Mutating a nanobody against a Microgenomates four helix bundle protein

The target was a four helix bundle protein from the Microgenomates group.

Target sequence: MVKTYKRVITFTDFEVYQRLYKLTLGIHKEILPKLPKAEQYSLKDQLSRSSKSPCALIAEAYARRTSSKEWRKYIREAIGECNESIVHVSLIRDLYSDKVDTNLCNRYIEEYNIAGKQLFRLGESWK

Starting nanobody, numbered sequentially along the chain: EVQLLESGGGLVQPGGSLRLSCAASGRLFSRATMGWFRQAPGKGREFVATIKWRSGKTYYGDSVKGRFTISRDNSKNTAYLQMNSLRAEDTAVYYCAAINLYRNSEGKWVVKIYWGQGTQVTVSS

Predicted starting complex, target first:
């Protein structure tokens, strides 16, 4: 007898989580290695942290999802980290255009804008 | 027109102090993260310090941490960099930056960076 198995739905199934996870990998693979050593403890560190944070904050929001106040709090924090990543990628674009492709930086900025809008909708939709 | 005006550079002995000032237009200053960067001869522009607009949170480059302090005075639309215990390797042109995060006409968050003209700091015996 073949049983139909329902898929377990969790925070990793959110479209915005998957988008942000890919952004984290892309930042660490395509942006950070191209920065000069002088930035190791400044822009690299700041962008590494801000790019990783949204996925962790979504997981935290999900764990606390029975409280709409806690849910919205952690989603707002995730939006904040997306905006921080926009600032850091913009600095990299403007300071290191000779080492990092400007078009690539602009694509990451656009992706963080999309993620920010998705997070806002996710935060408002969970009642 | 000029939106950032830097001052306070000069010649100082090792161990001495200087305070840099960066006056900005009110609209620019009130919403920008303010920062200082420096460029030594033959080197690229190096991060020195930033201070975030709303939180007032500060960040420093490793080479200046503990010696330099960034601050802002919103009543004067001015950011400051207090430089103490100066060393020869601090010799550089220091640039003020205003890092403005805003929503454009399409509703997207974008960043514009405004740079000052630079002010020379020379640490020499």
């Amino acid at each position: 007898m073949v049983k139909t198995y329902k898929r377990v739905i969790t925070f990793t199934d959110f479209e915005v989580y998957q988008r942000l996870y890919k952004l984290t990998l892309g930042i660490h693979k395509e942006i950070l290695p191209k920065l000069p050593k002088a930035e190791q403890y400044s822009l690299k560190d700041q962008l590494s942290r801000s790019s990783k944070s949204p996925c962790a904050l979504i997981a935290e929001a999900y764990a606390r999802r029975t409280s709409s106040k806690e849910w919205r709090k952690y989603i707002r924090e995730a939006i904040g980290e997306c905006n921080e990543s926009i600032v850091h990628v913009s600095l990299i674009r403007d300071l290191y255009s000779d080492k990092v492709d400007t078009n690539l930086c602009n694509r990451y900025i656009e992706e963080y804008n999309i993620a920010g809008k998705q997070l806002f909708r996710l935060g408002e939709s969970w009642k | 027109e000029v939106q950032l005006l830097e001052s306070g550079g000069g010649l100082v002995q090792p161990g001495g102090s200087l305070r840099l000032s960066c006056a900005a237009s009110g609209r620019l200053f009130s919403r920008a993260t303010m920062g200082w960067f420096r460029q030594a001869p033959g080197k690229g522009r190096e991060f020195v310090a930033t201070i975030k607009w709303r939180s007032g949170k500060t960040y420093y480059g490793d080479s200046v941490k503990g010696r330099f302090t960034i601050s802002r005075d919103n009543s004067k639309n001015t950011a400051y960099l207090q430089m103490n215990s100066l060393r020869a390797e601090d010799t550089a042109v220091y640039y003020c930056a205003a890092i403005n995060l805003y929503r454009n006409s399409e509703g997207k968050w974008v960043v514009k960076i405004y740079w000052g003209q630079g002010t020379q700091v020379t640490v020499s015996s």

The structures and binding effects below came from a prediction model, so they are presumably sensible guesses, but none was measured.

1. G107→F + I113→V, both in the binder's CDR3, ranked lower than the starting design. I113 had rested against target L91, while G107 only grazed target K117. Valine is a carbon smaller and may have covered the leucine less well, but the mutant could not be placed reliably on the target, and either mutation could have been responsible.

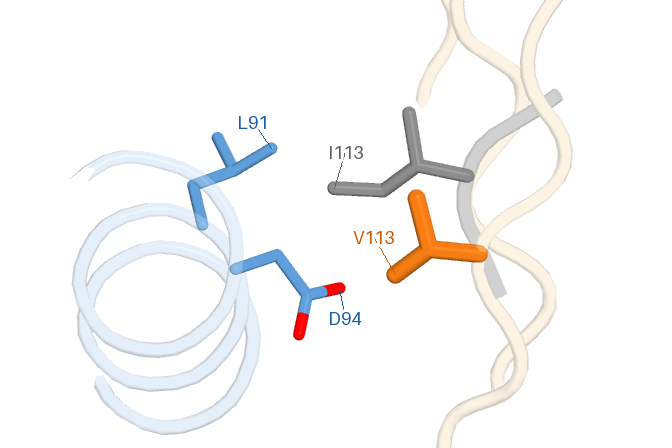
I113→V near target L91 and D94, with the old side chain in gray, the new one in orange and target residues in blue. Each close-up shows one of several predicted models, with close polar atoms joined by dashes; the text counts only contacts that most of the models share.

2. L101→Y + V111→A came out behind in the prediction. These CDR3 residues had shared a patch of target helix, L101 against N83 and V87, and V111 against I86, V87 and S90. Enlarging one while shrinking the other may have spoiled the fit, though there was no dependable bound structure to show how.

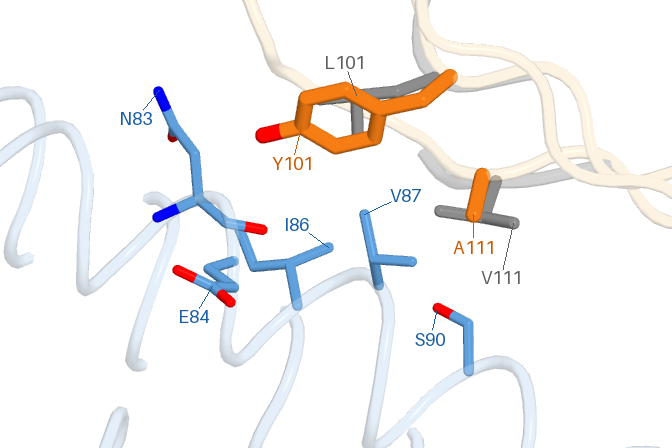
L101→Y + V111→A beside target N83, E84, I86, V87 and S90.

3. L101→V alone was predicted to diminish binding, and it left the binding geometry uncertain. Valine is still hydrophobic, but it is shorter and branches next to the backbone. That suggested leucine's reach or shape mattered for meeting target N83 and V87.

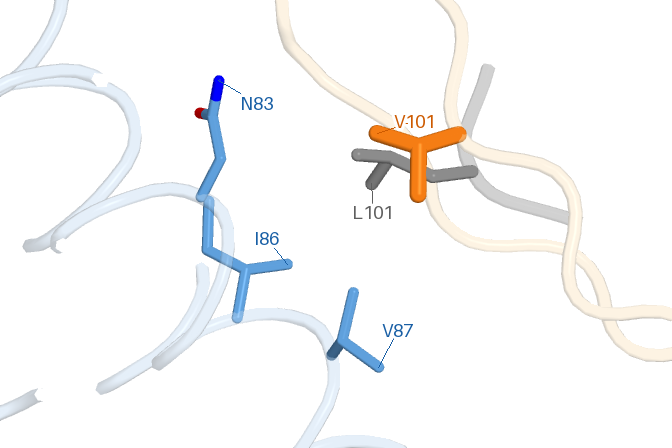
L101→V with target N83, I86 and V87.

4. T33→R, in CDR1, made the modelled interaction stronger. Threonine had made no consistent contact, whereas arginine formed a salt bridge with target E84 and lay against target V87. Arginine seemed to suit this spot because its hydrocarbon stem can cover a nonpolar residue while its charged tip reaches an acid, here one already paired with binder K52. Framework R45 also gained contact with target L95. This became the best design so far.

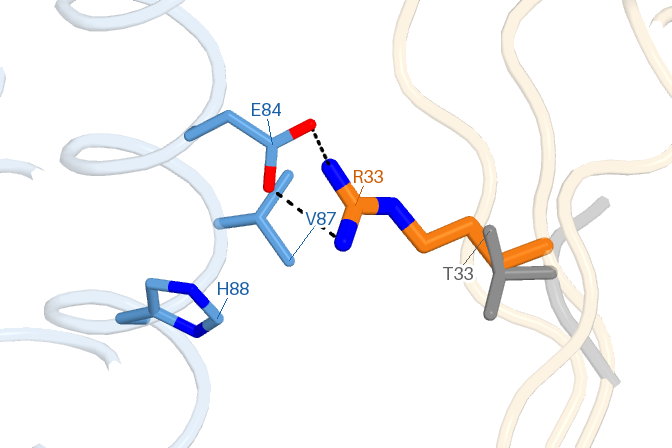
T33→R with target E84, V87 and H88.

5. R31→K + L101→H ranked far lower than the best design so far, with no convincing placement on the target. R31 in CDR1 had only brushed target N83, while L101 had sat firmly against it. Since lysine preserved the charge at a marginal contact, the polar ring at 101 was the likelier culprit, although this step did not separate them.

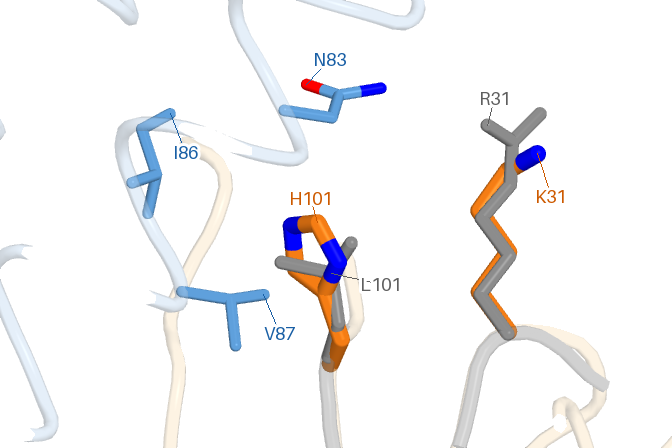
R31→K + L101→H near target N83, I86 and V87.

6. L101→S + K108→R + W109→T + V111→H was predicted to diminish binding sharply. In this stretch of CDR3, L101 and V111 had covered target N83, I86, V87 and S90, the W109 backbone had hydrogen-bonded to target N113, and K108 had lightly touched target E110 and N113. The mutant gave no trustworthy complex. Replacing so much hydrophobic surface with polar groups probably undermined the loop's packing.

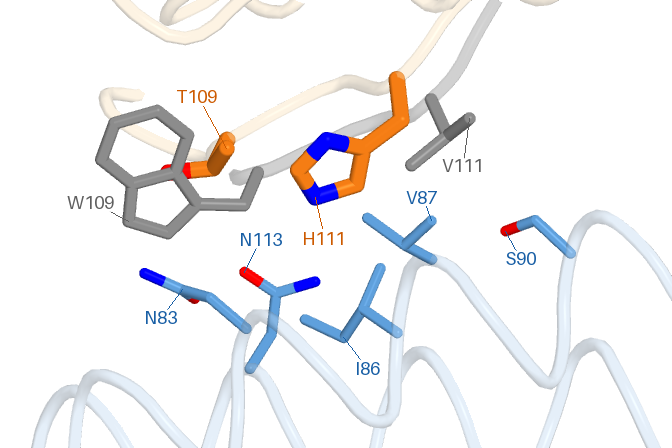
V111→H and W109→T, laid onto the earlier design's pose, with target N83, I86, V87, S90 and N113.

7. W53→L + Y59→T + R103→L + K108→Q came out ahead in the prediction. In CDR3, the lysine's glancing contacts with target E110 and N113 gave way to a glutamine that nestled against N113 and hydrogen-bonded to it, a natural pairing for amides. In CDR2, Y59 had hardly reached target E84, while T59 settled against target Q46. Binder L101 also regained its contact with target V87. Positions 53 and 103 had no lasting contact before or after. The new contacts plausibly helped, but no single mutation could be credited, and all four were carried forward.

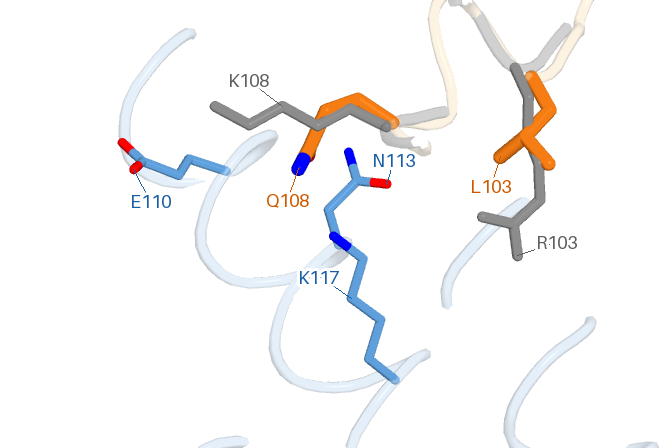
K108→Q and R103→L with target E110, N113 and K117.

8. With K52→Y + G107→I, the modelled interaction became much weaker. The salt bridge from CDR2 residue K52 to target E84 was replaced by a tyrosine hydrogen bond, and I107 merely skimmed target K117. Binder L101 also lost its packing against target V87, as did binder Q108 against target N113. Removing a positive charge beside E84 was a likely cause, though isoleucine could also have strained a loop that had held glycine.

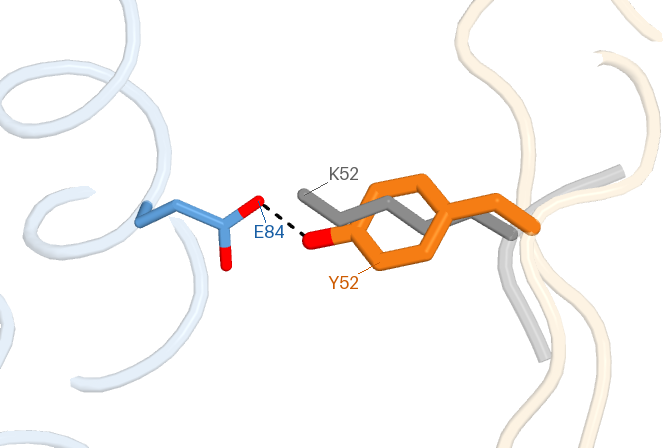
K52→Y beside target E84.

9. R54→I + N100→D was predicted to boost binding, and both mutations were kept. Neither position 54 in CDR2 nor position 100 in CDR3 engaged the target consistently, before or after, so the contacts did not explain the gain. An effect on loop shape or overall charge was possible.

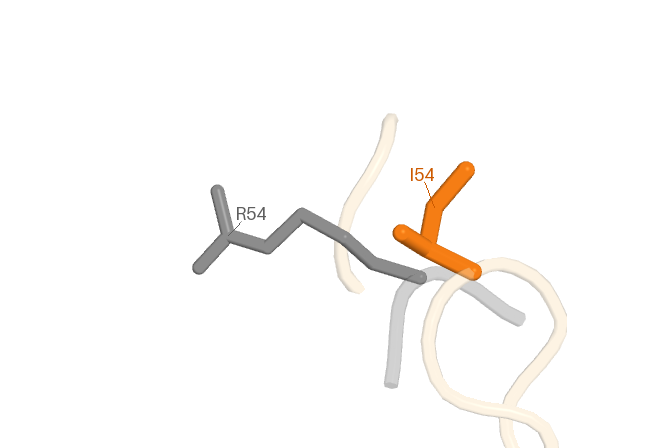
R54→I, with no target residue close enough to be drawn.

10. R31→Y + R33→K fell far behind the best design so far in the prediction, and no reliable binding mode emerged. R31 had been at the fringe of target N83, while R33 had engaged target E84 and V87. Lysine keeps the charge but lacks arginine's length and its flat, hydrogen-bonding guanidinium group. Charge alone may therefore have been insufficient at 33, although the tyrosine at 31 could also have done the damage.

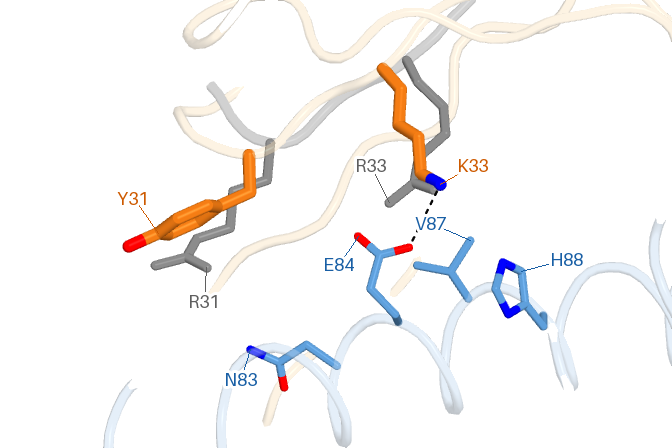
R31→Y + R33→K with target N83, E84, V87 and H88.

11. V111→A, this time alone, ranked about level with the best design so far and was not adopted. Alanine held on to target V87 but gave up I86 and S90, while binder I113 picked up contact with target S90, perhaps compensating. This tolerance pointed to L101→Y as the more likely problem in step 2, though the surrounding design had changed since then.

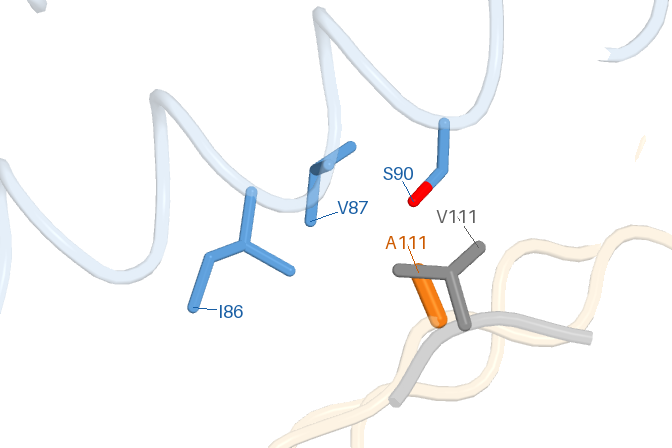
V111→A with target I86, V87 and S90.

12. R33→Y greatly weakened the modelled interaction. Tyrosine still lay against target V87 and even hydrogen-bonded to target E84, but the salt bridge was gone, and framework F37 lost contact with target L91. As a single mutation, this was good evidence that a neutral aromatic donor could not stand in for arginine here, probably because E84 favored a charged partner.

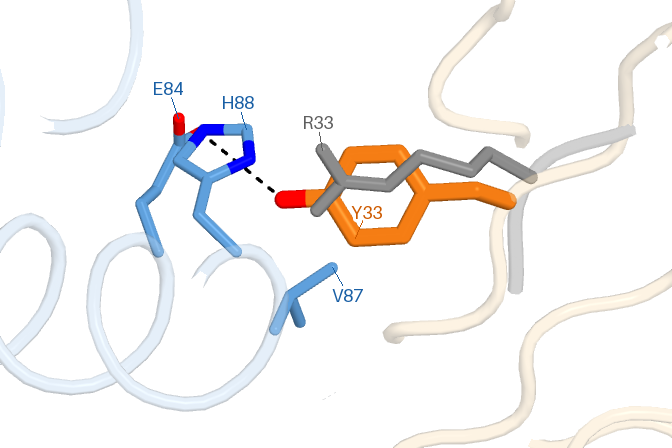
R33→Y with target E84, V87 and H88.

13. R33→P + I113→K ranked far lower, leaving the nanobody's position on the target unresolved. Proline could not reproduce arginine's salt bridge to target E84, was unlikely to cover V87 as well, and may have distorted CDR1. I113 had leaned on target L91 and D94, so lysine put a charge beside a leucine, even if an acid was also nearby. Either mutation could have accounted for the drop.

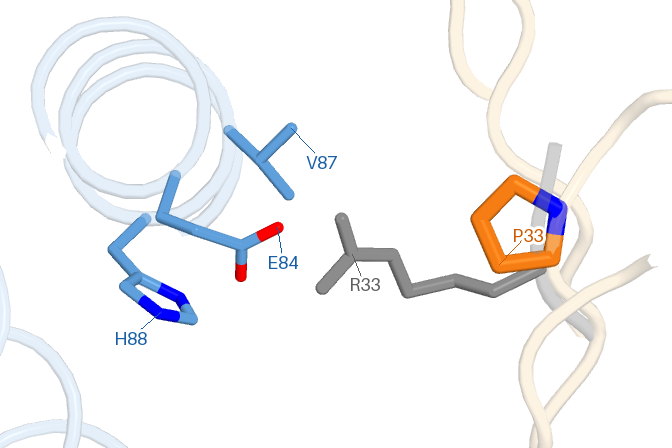
R33→P, laid onto the earlier design's pose, with target E84, V87 and H88.

14. K52→F + I99→L was predicted to diminish binding severely, and it yielded no credible docked arrangement. Phenylalanine offered neither a charge nor a hydrogen bond to replace the lysine's salt bridge with target E84. In CDR3, leucine changed the branching of a side chain that had pressed against target L91. The resemblance to step 8 cast suspicion on losing K52, but that position was never mutated alone.

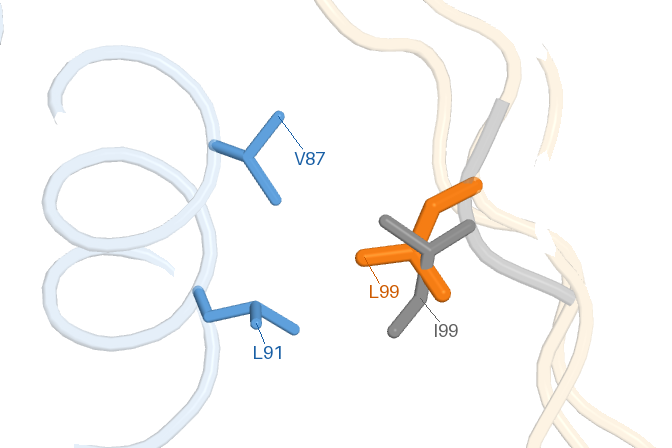
I99→L with target V87 and L91.

15. F29→H + G107→K ranked higher, and both mutations were retained. G107 had made only faint contact with target N113 and K117, whereas K107 formed a backbone hydrogen bond with K117. Two lysines would not attract by charge, so any benefit there more likely came from how the loop sat. Position 29 in CDR1 had no persistent contact in either form, though an indirect contribution could not be excluded.

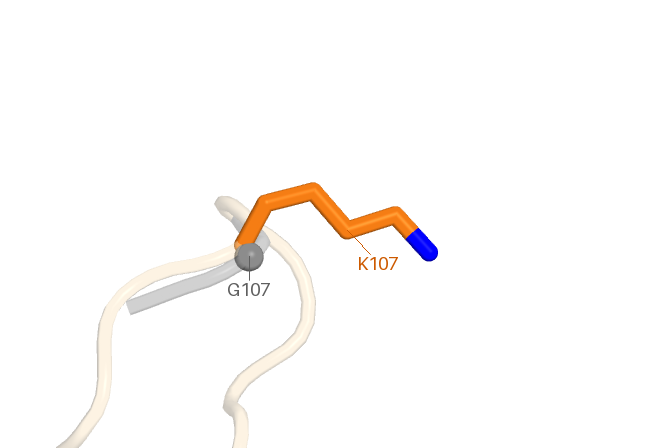
G107→K, with no target residue near enough to be drawn.

The design from step 15 was the best overall, ranking far higher than the start with a confidently predicted interface. It carried F29→H + T33→R + W53→L + R54→I + Y59→T + N100→D + R103→L + G107→K + K108→Q.

Final sequence: EVQLLESGGGLVQPGGSLRLSCAASGRLHSRARMGWFRQAPGKGREFVATIKLISGKTTYGDSVKGRFTISRDNSKNTAYLQMNSLRAEDTAVYYCAAIDLYLNSEKQWVVKIYWGQGTQVTVSS

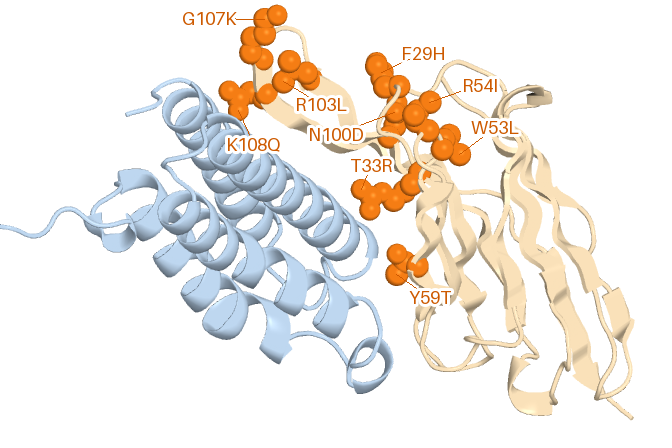
The whole final complex, with the target in pale blue, the binder in pale orange and side chains that differ from the start as orange spheres.

The predictions favored a binder that met target E84 with long, positively charged side chains, namely arginine at 33, the best-supported choice, and lysine at 52. Beside these, they favored nonpolar packing along the target helix: binder L101 on N83 and V87, V111 on I86, V87 and S90, I99 and I113 on L91, and framework F37 and W115 on L95. Of these, position 111 was shown to tolerate alanine in the model.

Around that core, the favored design met target N113 with a neutral amide at binder 108 and a backbone hydrogen bond from W109, and target K117 with a backbone hydrogen bond at binder 107. The framework extended the interface, with R45 on target L95 and Y96, F47 on S42 and Q46, and D62 on Y41.

The predictions argued most directly against tyrosine at binder 33 and the shorter valine at 101. Lysine or proline at 33, aromatics at 52, polar residues at 101, and valine or lysine at 113 also looked worth avoiding, although these were only tried alongside other mutations.